# Shaping a minibinder for a Funneliformis protein

The target is 1862_t:CDS:1, a protein from the fungus Funneliformis; the sequence used here may be just one of its domains.

Target sequence: MDSNIHMSNSSYYKLLDFSRTKLMVSLFANAFWKFRPVIILKSVTNIFKSEIPLFSSFSIHSGVFTWDHKWIFIISYFRIHRTNAIASIALLKVIFKEPSGKTIKPEVLFETSGFFKNESIEEKEETENKRQSRMKLVEQIFPNELFDETFARDFLNDLKAKSNNNVAAKL

The binder is a 66-residue minibinder.

Starting sequence: RRKFYFELEKIDDDNDDGANYRLTVRVYDDDDDDDDPLLYFELRSPNPDTLRLYAAVFFDFFLRRL

Predicted complex (target, then binder):
Amino acid sequence: MDSNIHMSNSSYYKLLDFSRTKLMVSLFANAFWKFRPVIILKSVTNIFKSEIPLFSSFSIHSGVFTWDHKWIFIISYFRIHRTNAIASIALLKVIFKEPSGKTIKPEVLFETSGFFKNESIEEKEETENKRQSRMKLVEQIFPNELFDETFARDFLNDLKAKSNNNVAAKL
Amino acid sequence: RRKFYFELEKIDDDNDDGANYRLTVRVYDDDDDDDDPLLYFELRSPNPDTLRLYAAVFFDFFLRRL
Repeated sequence: MDSNIHMSNSSYYKLLDFSRTKLMVSLFANAFWKFRPVIILKSVTNIFKSEIPLFSSFSIHSGVFTWDHKWIFIISYFRIHRTNAIASIALLKVIFKEPSGKTIKPEVLFETSGFFKNESIEEKEETENKRQSRMKLVEQIFPNELFDETFARDFLNDLKAKSNNNVAAKL
Repeated sequence: RRKFYFELEKIDDDNDDGANYRLTVRVYDDDDDDDDPLLYFELRSPNPDTLRLYAAVFFDFFLRRL
């Protein structure tokens, strides 16, 4: 019998799911009160995933990556503390609807949740520029629905090249 | 003082992409005679374990804040 020297796939997905669940509940708590929403968790896609060695110190980060007129995209990544390397990147595609079936626009959800409260005009422009740039990246992923190691590495490199800050969005 | 009800069920009618499970969350105030819940929402997912996790995380989150 061989012992694995890395985190199991089942443990990986449980931790990932936990991080995203905590984010969703904490970020959108006010929306639950205001809208009585129907929330559909459509797609979960690993952009990149490598093995995480056993006994590694790591952290999981989740946040809103981007949105369009109806979809919200949640990004999650694992960071290895010793090397500061990103071990995985995953995206979750989410839509909120009223009981009638009408889509609740992400902008309305963010306003209700206080996400961009007190942004200056310059900050609002920066936010919109990030949203558009990130949305272009997401559009490459979901129409394809195919991910291999080469595509994931190229995608990660594009994220690094386009950001002066960490890829993950914190809200 | 608050009562939480969680209902997890498989949905017979498929939407487009196999989000075949539904979690319904209702929260009631014990002191209120109203049948209308204080909070109501629904999550849909292809994975029922994800929904069970949402129920646990939601309960823990709101228990600390209610």

The site on the target combines a helical surface, running from Lys14 to Trp33, with an exposed strand from Val38 to Lys42. Arg36 and Pro37 lie in the loop between them, and Lys70, Trp71 and Lys97 are nearby. The starting binder pairs its third strand with the target's strand and lays its helix against the helical surface.

All structures and binding effects here are model predictions, not experimental measurements. Each variant is built on the running best and compared with it.

## R44E and F62Y

What happens with a charge reversal on the binder's strand and an extra hydroxyl on its helix?

Prediction: R44E with F62Y is far less likely to bind, by the model. In the starting design, Arg44 lies against the target's Val38 and Ile40, while Phe62 meets Ala29, Phe32 and Trp33. The variant has no reliable docked structure, so the loss cannot be traced to either substitution.

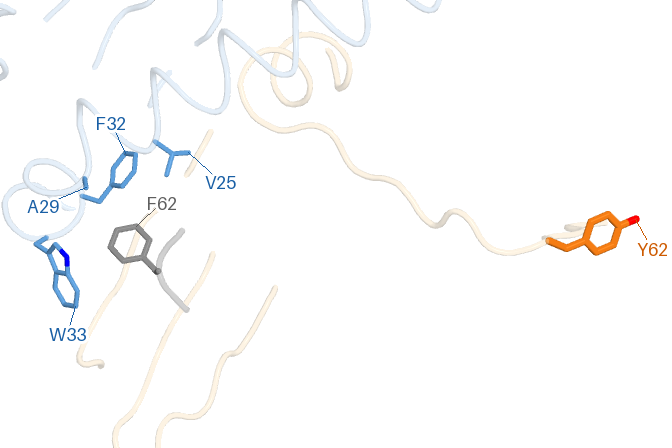
F62Y laid onto the earlier design's pose near target Val25, Ala29, Phe32 and Trp33, with the old side chain gray, the new one orange and target residues blue. The close-ups each come from a single predicted structure, whose polar contacts are dashed; the text counts only contacts that most of the models share.

## Y40A and Y54V

Can two binder tyrosines give way to smaller residues?

Prediction: Y40A with Y54V brings a large predicted loss. Tyr40 rests on the target's Arg36, and Tyr54 spans Thr21, Met24, Val25 and Leu41. Removing both rings may leave too little packing surface, though the model cannot place this variant with confidence.

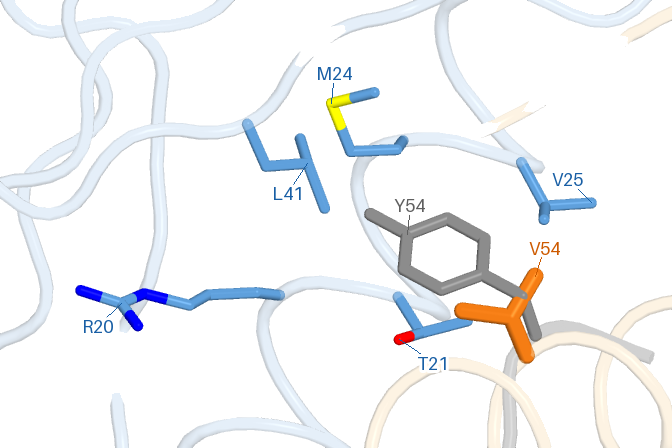
Y54V near target Thr21, Met24, Val25 and Leu41.

## F41M and R44E

How does the charge reversal fare alongside a flexible methionine?

Prediction: F41M with R44E ranks far worse. The binder's Phe41 sits against the target's Phe32 and Pro37, surfaces that suit a flat ring. Methionine might fit them less well, but Arg44 changes too, and no dependable pose emerges to separate the effects.

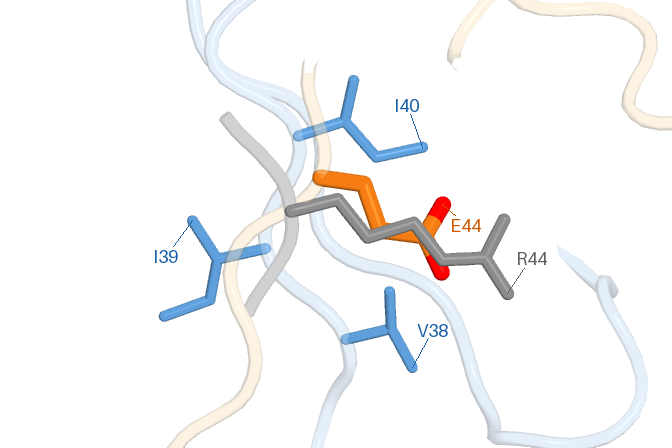
R44E beside target Val38, Ile39 and Ile40.

## A19G, L39K, E42Y and L53E

What if two binder leucines become charged, while a loop and a strand position also change?

Prediction: with A19G, L39K, E42Y and L53E, predicted affinity decreases sharply. Leu39 normally covers the target's Phe32 and Trp33, and Leu53 meets Asp17, Phe18 and Thr21. Burying charges there could be costly, especially glutamate beside the target's aspartate. Ala19 only brushes target Ile40, and Glu42 pairs with the target's strand. Without a trustworthy pose, the cause stays open.

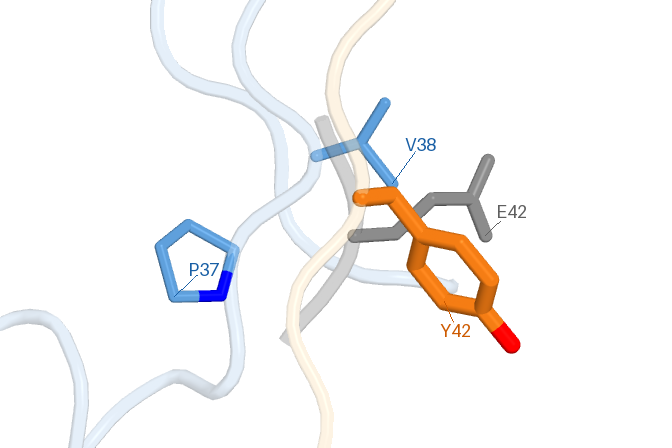
E42Y next to target Pro37 and Val38.

## L53I and F58V

Do beta-branched side chains suit the binder's helix?

Prediction: L53I with F58V is computed to be favorable. Ile53 keeps leucine's contacts with the target's Asp17 and Phe18, exchanging Thr21 for Lys14. Val58 gives up the old ring's contact with Phe32 and merely grazes Val25. The binder's Val57 also loses target Val25, and its Phe62 loses Ala29. The helix may be seated differently, but these contacts do not explain the gain. Both substitutions enter the running best.

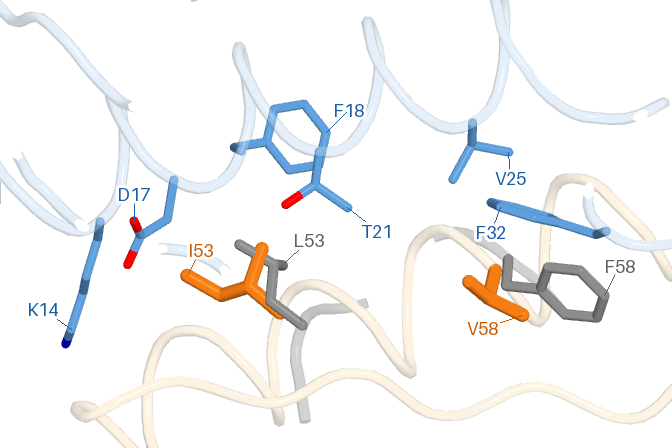
L53I and F58V with target Lys14, Asp17, Phe18, Thr21, Val25 and Phe32.

## D16W and D49Y

Is anything gained by turning two binder aspartates into aromatics?

Prediction: D16W with D49Y is less likely to bind, by the model. Where loop residue Asp16 hardly reaches the target's Ile40, tryptophan packs against both Ile40 and Lys97. Helix position 49 makes no lasting contact either way. Losing negative charge near the target's lysines may outweigh the added packing.

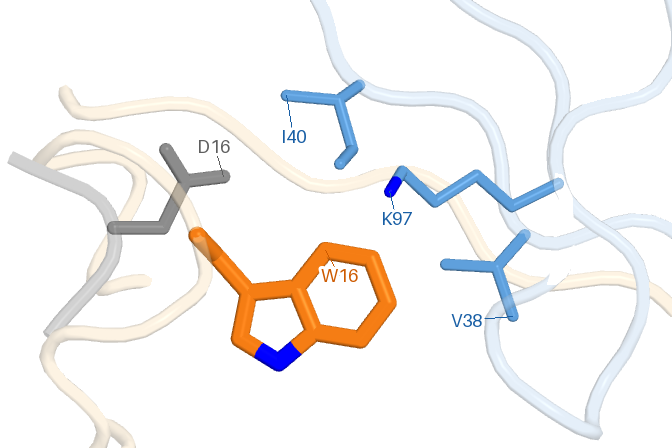
D16W near target Val38, Ile40 and Lys97.

## A19K, L38I, E42A and L66F

What comes of changing the binder's loop, strand and last residue together?

Prediction: A19K, L38I, E42A and L66F give a large predicted loss. Beforehand, Ala19 skims the target's Ile40, Leu38 skims Trp33 and Arg36, Glu42 lies on Val38, and Leu66 rests on Trp33. The variant makes the binder more positive near a lysine-rich region and reshapes two neighbors of target Trp33. Either could matter, but its placement is too uncertain to say.

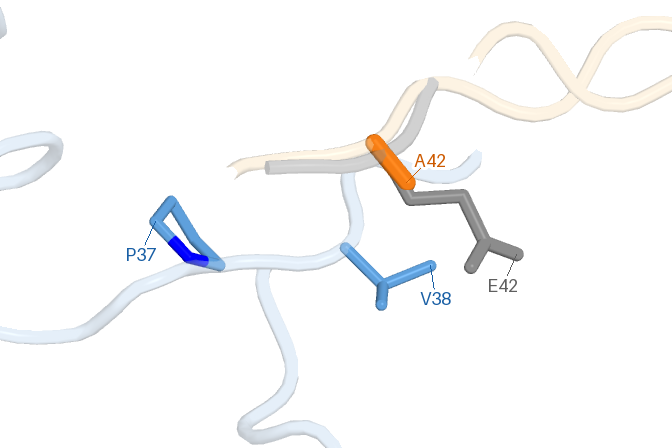
E42A beside target Pro37 and Val38.

## N15D, L43F, Y54V and F62Y

What if the binder's strand gains a ring while its helix loses one, with two polar changes alongside?

Prediction: N15D, L43F, Y54V and F62Y together rank far better. Phe43 packs against the target's Ile39 and Leu41, which leucine only brushed. Val54 retains Thr21, by now the only target residue that Tyr54 packs against. Tyr62 withdraws from Trp33 and just grazes Phe32, and Asp15, like the asparagine before it, has no steady partner. The binder's Leu38 gains target Trp33, while its Phe61 loses Ala29.

Phe43 plausibly fills hydrophobic space that the smaller Val54 leaves open, though no substitution is tested alone. Y54V and F62Y each appeared in an earlier losing variant, so their context evidently matters. All four are carried forward.

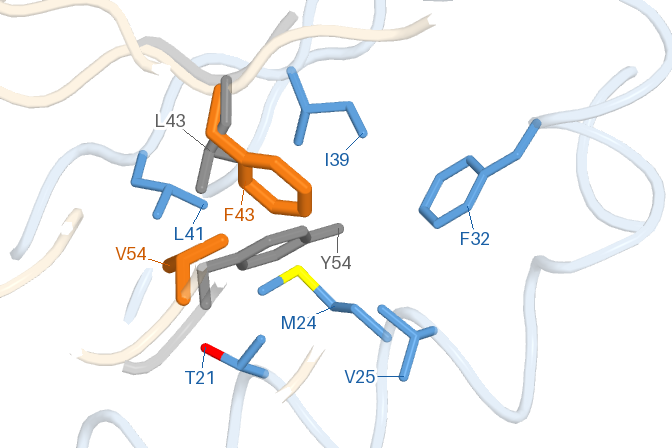
Y54V and L43F among target Thr21, Met24, Val25, Phe32, Ile39 and Leu41.

## D17M, Y40I, F43W and Y62F

How does a larger ring at binder position 43 fare with three other hydrophobic substitutions?

Prediction: D17M, Y40I, F43W and Y62F leave predicted affinity about the same. Trp43 keeps the target's Ile39 and Leu41 and also reaches Met24, Val25 and Phe32. Ile40 stays on target Arg36, and Phe62 settles onto Phe32. Met17 packs on Lys42 and Trp71 but cannot make aspartate's salt bridge to Lys42, and the binder's Asp36 loses its bridge to Arg36. Extra packing and lost charge pairs may cancel. The running best is unchanged.

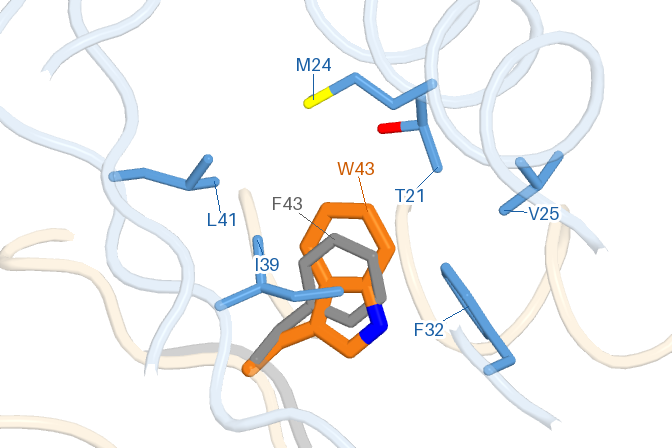
F43W surrounded by target Met24, Val25, Phe32, Ile39 and Leu41.

## L39R and E42Q

Can the binder's strand take an arginine and give up an acid?

Prediction: L39R with E42Q is computed to be unfavorable. Gln42 preserves the backbone hydrogen bonds to the target's Pro37 and Ile39 and the packing on Val38. Arg39 keeps Trp33 but loses Phe32, suggesting that a charged chain covers this aromatic pair less well than leucine. The binder's Phe43, Ile53 and Leu66 also let go of target Leu41, Lys14 and Trp33, respectively.

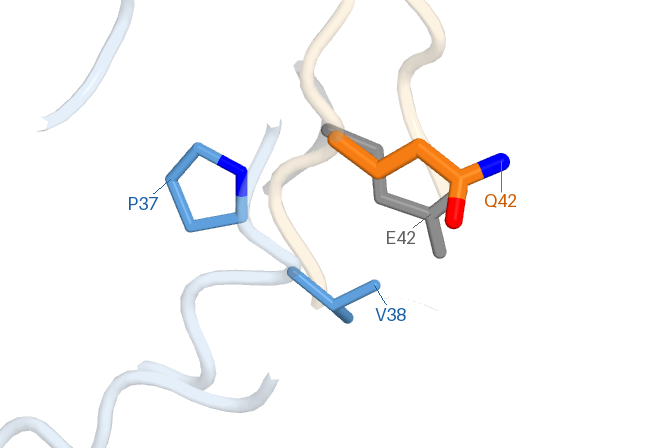
E42Q alongside target Pro37 and Val38.

## R44E, I53V, V57Y and Y62H

What does the charge reversal do in the company of three helix substitutions?

Prediction: R44E, I53V, V57Y and Y62H make binding far less likely, by the model. In the running best, Val57 nestles among the target's Phe18, Thr21 and Lys22, where tyrosine may be too bulky. Valine would shorten Ile53's reach toward target Lys14, Asp17 and Phe18, while Tyr62 has little contact to lose. No convincing complex forms to test these ideas.

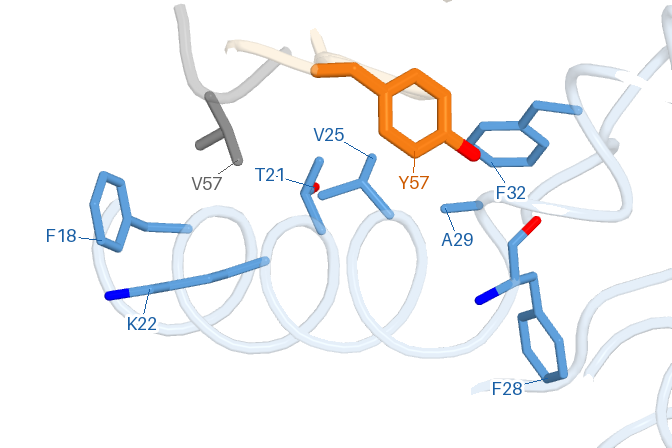
V57Y laid onto the earlier design's pose near target Phe18, Thr21, Lys22 and Val25.

## D36E and L39Q

How do a longer acid in the binder's loop and an amide on its strand compare?

Prediction: D36E with L39Q ranks worse. Despite keeping the charge, Glu36 does not hold aspartate's salt bridge to the target's Arg36, perhaps because its length is a poor fit. Gln39, like arginine, keeps Trp33 and loses Phe32. The binder's Asp17 also parts from target Lys42, and its Leu38 from Trp33.

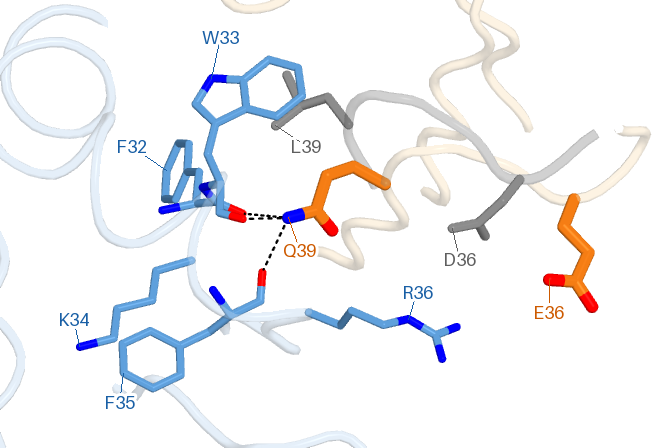
L39Q and D36E near target Phe32, Trp33 and Arg36.

## D36K and L39Y

What about a lysine and a tyrosine at those same positions?

Prediction: with D36K and L39Y, predicted affinity decreases. Lys36 makes no steady contact, as expected when a positive charge replaces the partner of the target's Arg36. Tyr39 also holds Trp33 without Phe32. Nearby contacts reshuffle: the binder's Phe41 trades target Pro37 for Trp33, Phe43 gains Phe32, and Tyr62 hydrogen bonds to the Val25 backbone, while Leu38 and Tyr40 lose their packing. The new contacts apparently do not compensate.

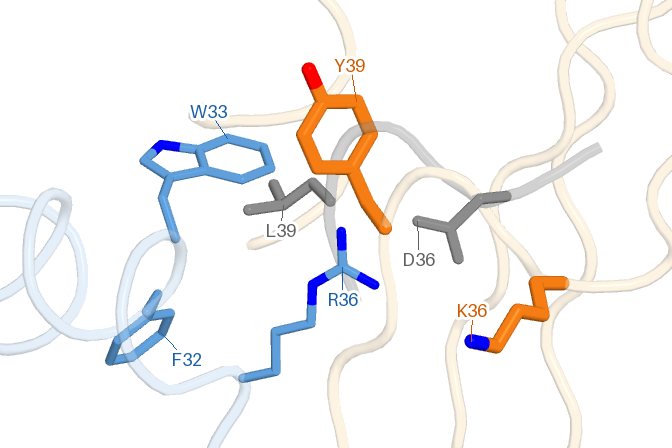
L39Y and D36K with target Phe32, Trp33 and Arg36.

## E42A and R44E

What if the acid on the binder's strand moves from position 42 to 44?

Prediction: E42A with R44E yields a predicted gain. Both positions keep their backbone hydrogen bonds to the target and their packing, Ala42 on Val38 and Glu44 on Val38 and Ile40. The binder's Asp17 switches from target Lys42 to salt bridges with Lys70 and Lys97.

Every earlier R44E variant kept Glu42, putting two acids side by side on one face of the strand. Alanine may relieve that repulsion, letting the binder become more negative near the target's lysines. This is an inference, since those variants carried other changes too. Both substitutions join the running best.

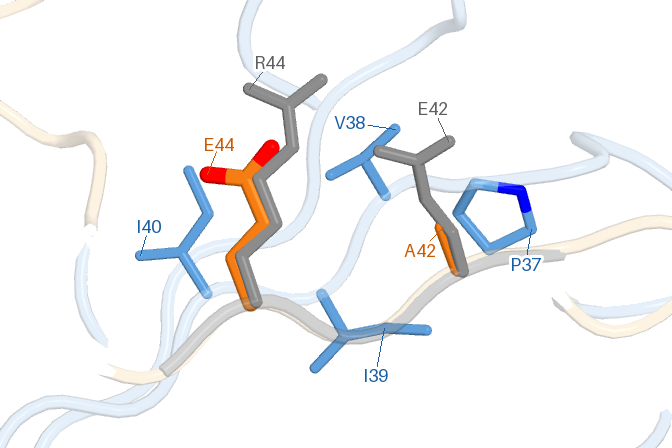
R44E and E42A along target Pro37, Val38, Ile39 and Ile40.

## S45V and F61M

Can the binder take valine at the end of its strand and methionine on its helix?

Prediction: S45V with F61M is computed to be strongly unfavorable. Ser45 lightly touches the target's Leu41, and Phe61 lies over Val25 and Ser26. Valine could crowd the strand's end, or methionine could cover the target's helix less well than a ring. The model finds no settled pose to distinguish these possibilities.

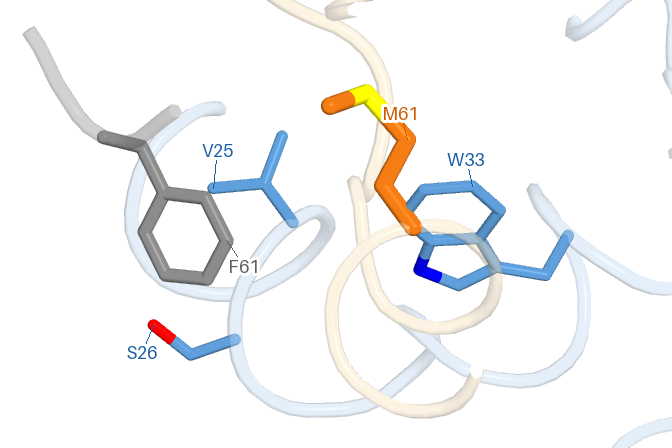
F61M laid onto the earlier design's pose near target Val25, Ser26 and Trp33.

## A42M, F43I, E44W and I53V

What follows from rebuilding the binder's pairing strand and trimming a helix residue?

Prediction: A42M, F43I, E44W and I53V rank far worse. The variant removes the Phe43 ring from the target's Phe32, Ile39 and Leu41, adds bulk over Val38 and Ile40, and shortens the side chain facing Asp17 and Phe18. Any of these could disturb the fit, and no reliable structure is available to show which.

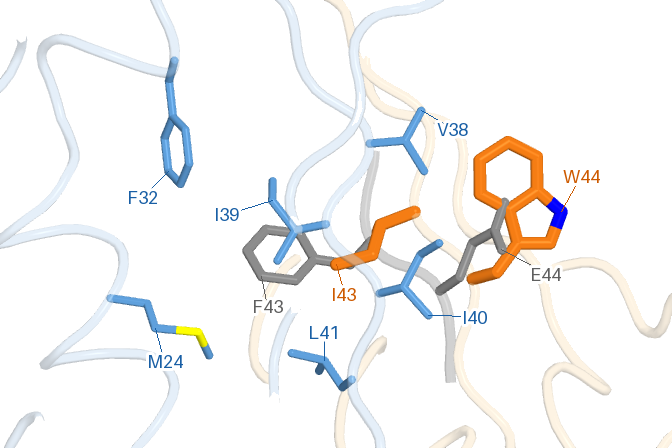
E44W and F43I laid onto the earlier design's pose near target Phe32, Val38, Ile39, Ile40 and Leu41.

## What this target wants from a binder

The overall best is the variant that adds E42A and R44E to N15D, L43F, L53I, Y54V, F58V and F62Y. It ranks far better than the start, and its interface is predicted with confidence.

Final sequence: RRKFYFELEKIDDDDDDGANYRLTVRVYDDDDDDDDPLLYFAFESPNPDTLRIVAAVVFDFYLRRL

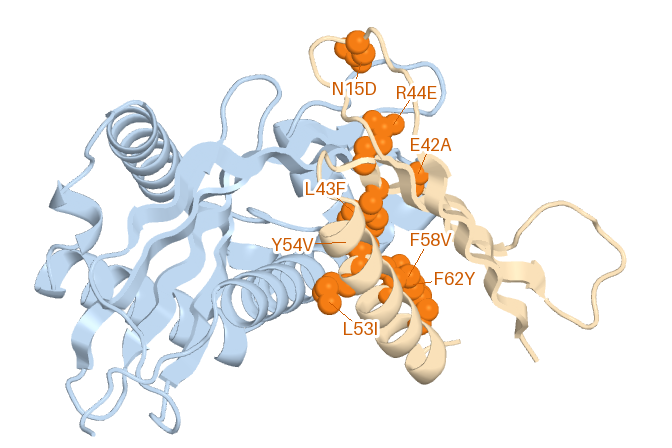
The whole final complex, with the target pale blue, the binder pale orange and side chains that differ from the start as orange spheres.

The predictions favor a binder whose positions 42 and 44 pair through the backbone with the target's Pro37, Ile39 and Leu41, with alanine and glutamate as the best combination tried. Between them, position 43 suits an aromatic ring against target Phe32, Ile39 and Leu41. The binder's Leu38, Leu39, Phe41 and Leu66 cover the Phe32 and Trp33 patch. On its helix, compact Ile53, Val54 and Val57 meet the target from Asp17 to Lys22, Thr50 hydrogen bonds to Asp17, and Phe61 covers Val25 and Ser26.

Around these hydrophobic contacts, the model prefers acids facing the target's positive charges. In the final complex, the binder's Asp36 pairs with Arg36, its Asp17 with Lys70 and Lys97, and its Asp15 with Lys97.

The predictions argue against polar or charged replacements for the binder's Leu39, replacing its Asp36, placing acids at both 42 and 44, and giving up the rings at 41, 43 or 61. Because substitutions always came in groups, each preference is tentative. Extra packing alone does not ensure a predicted gain, particularly when it costs the binder a negative charge.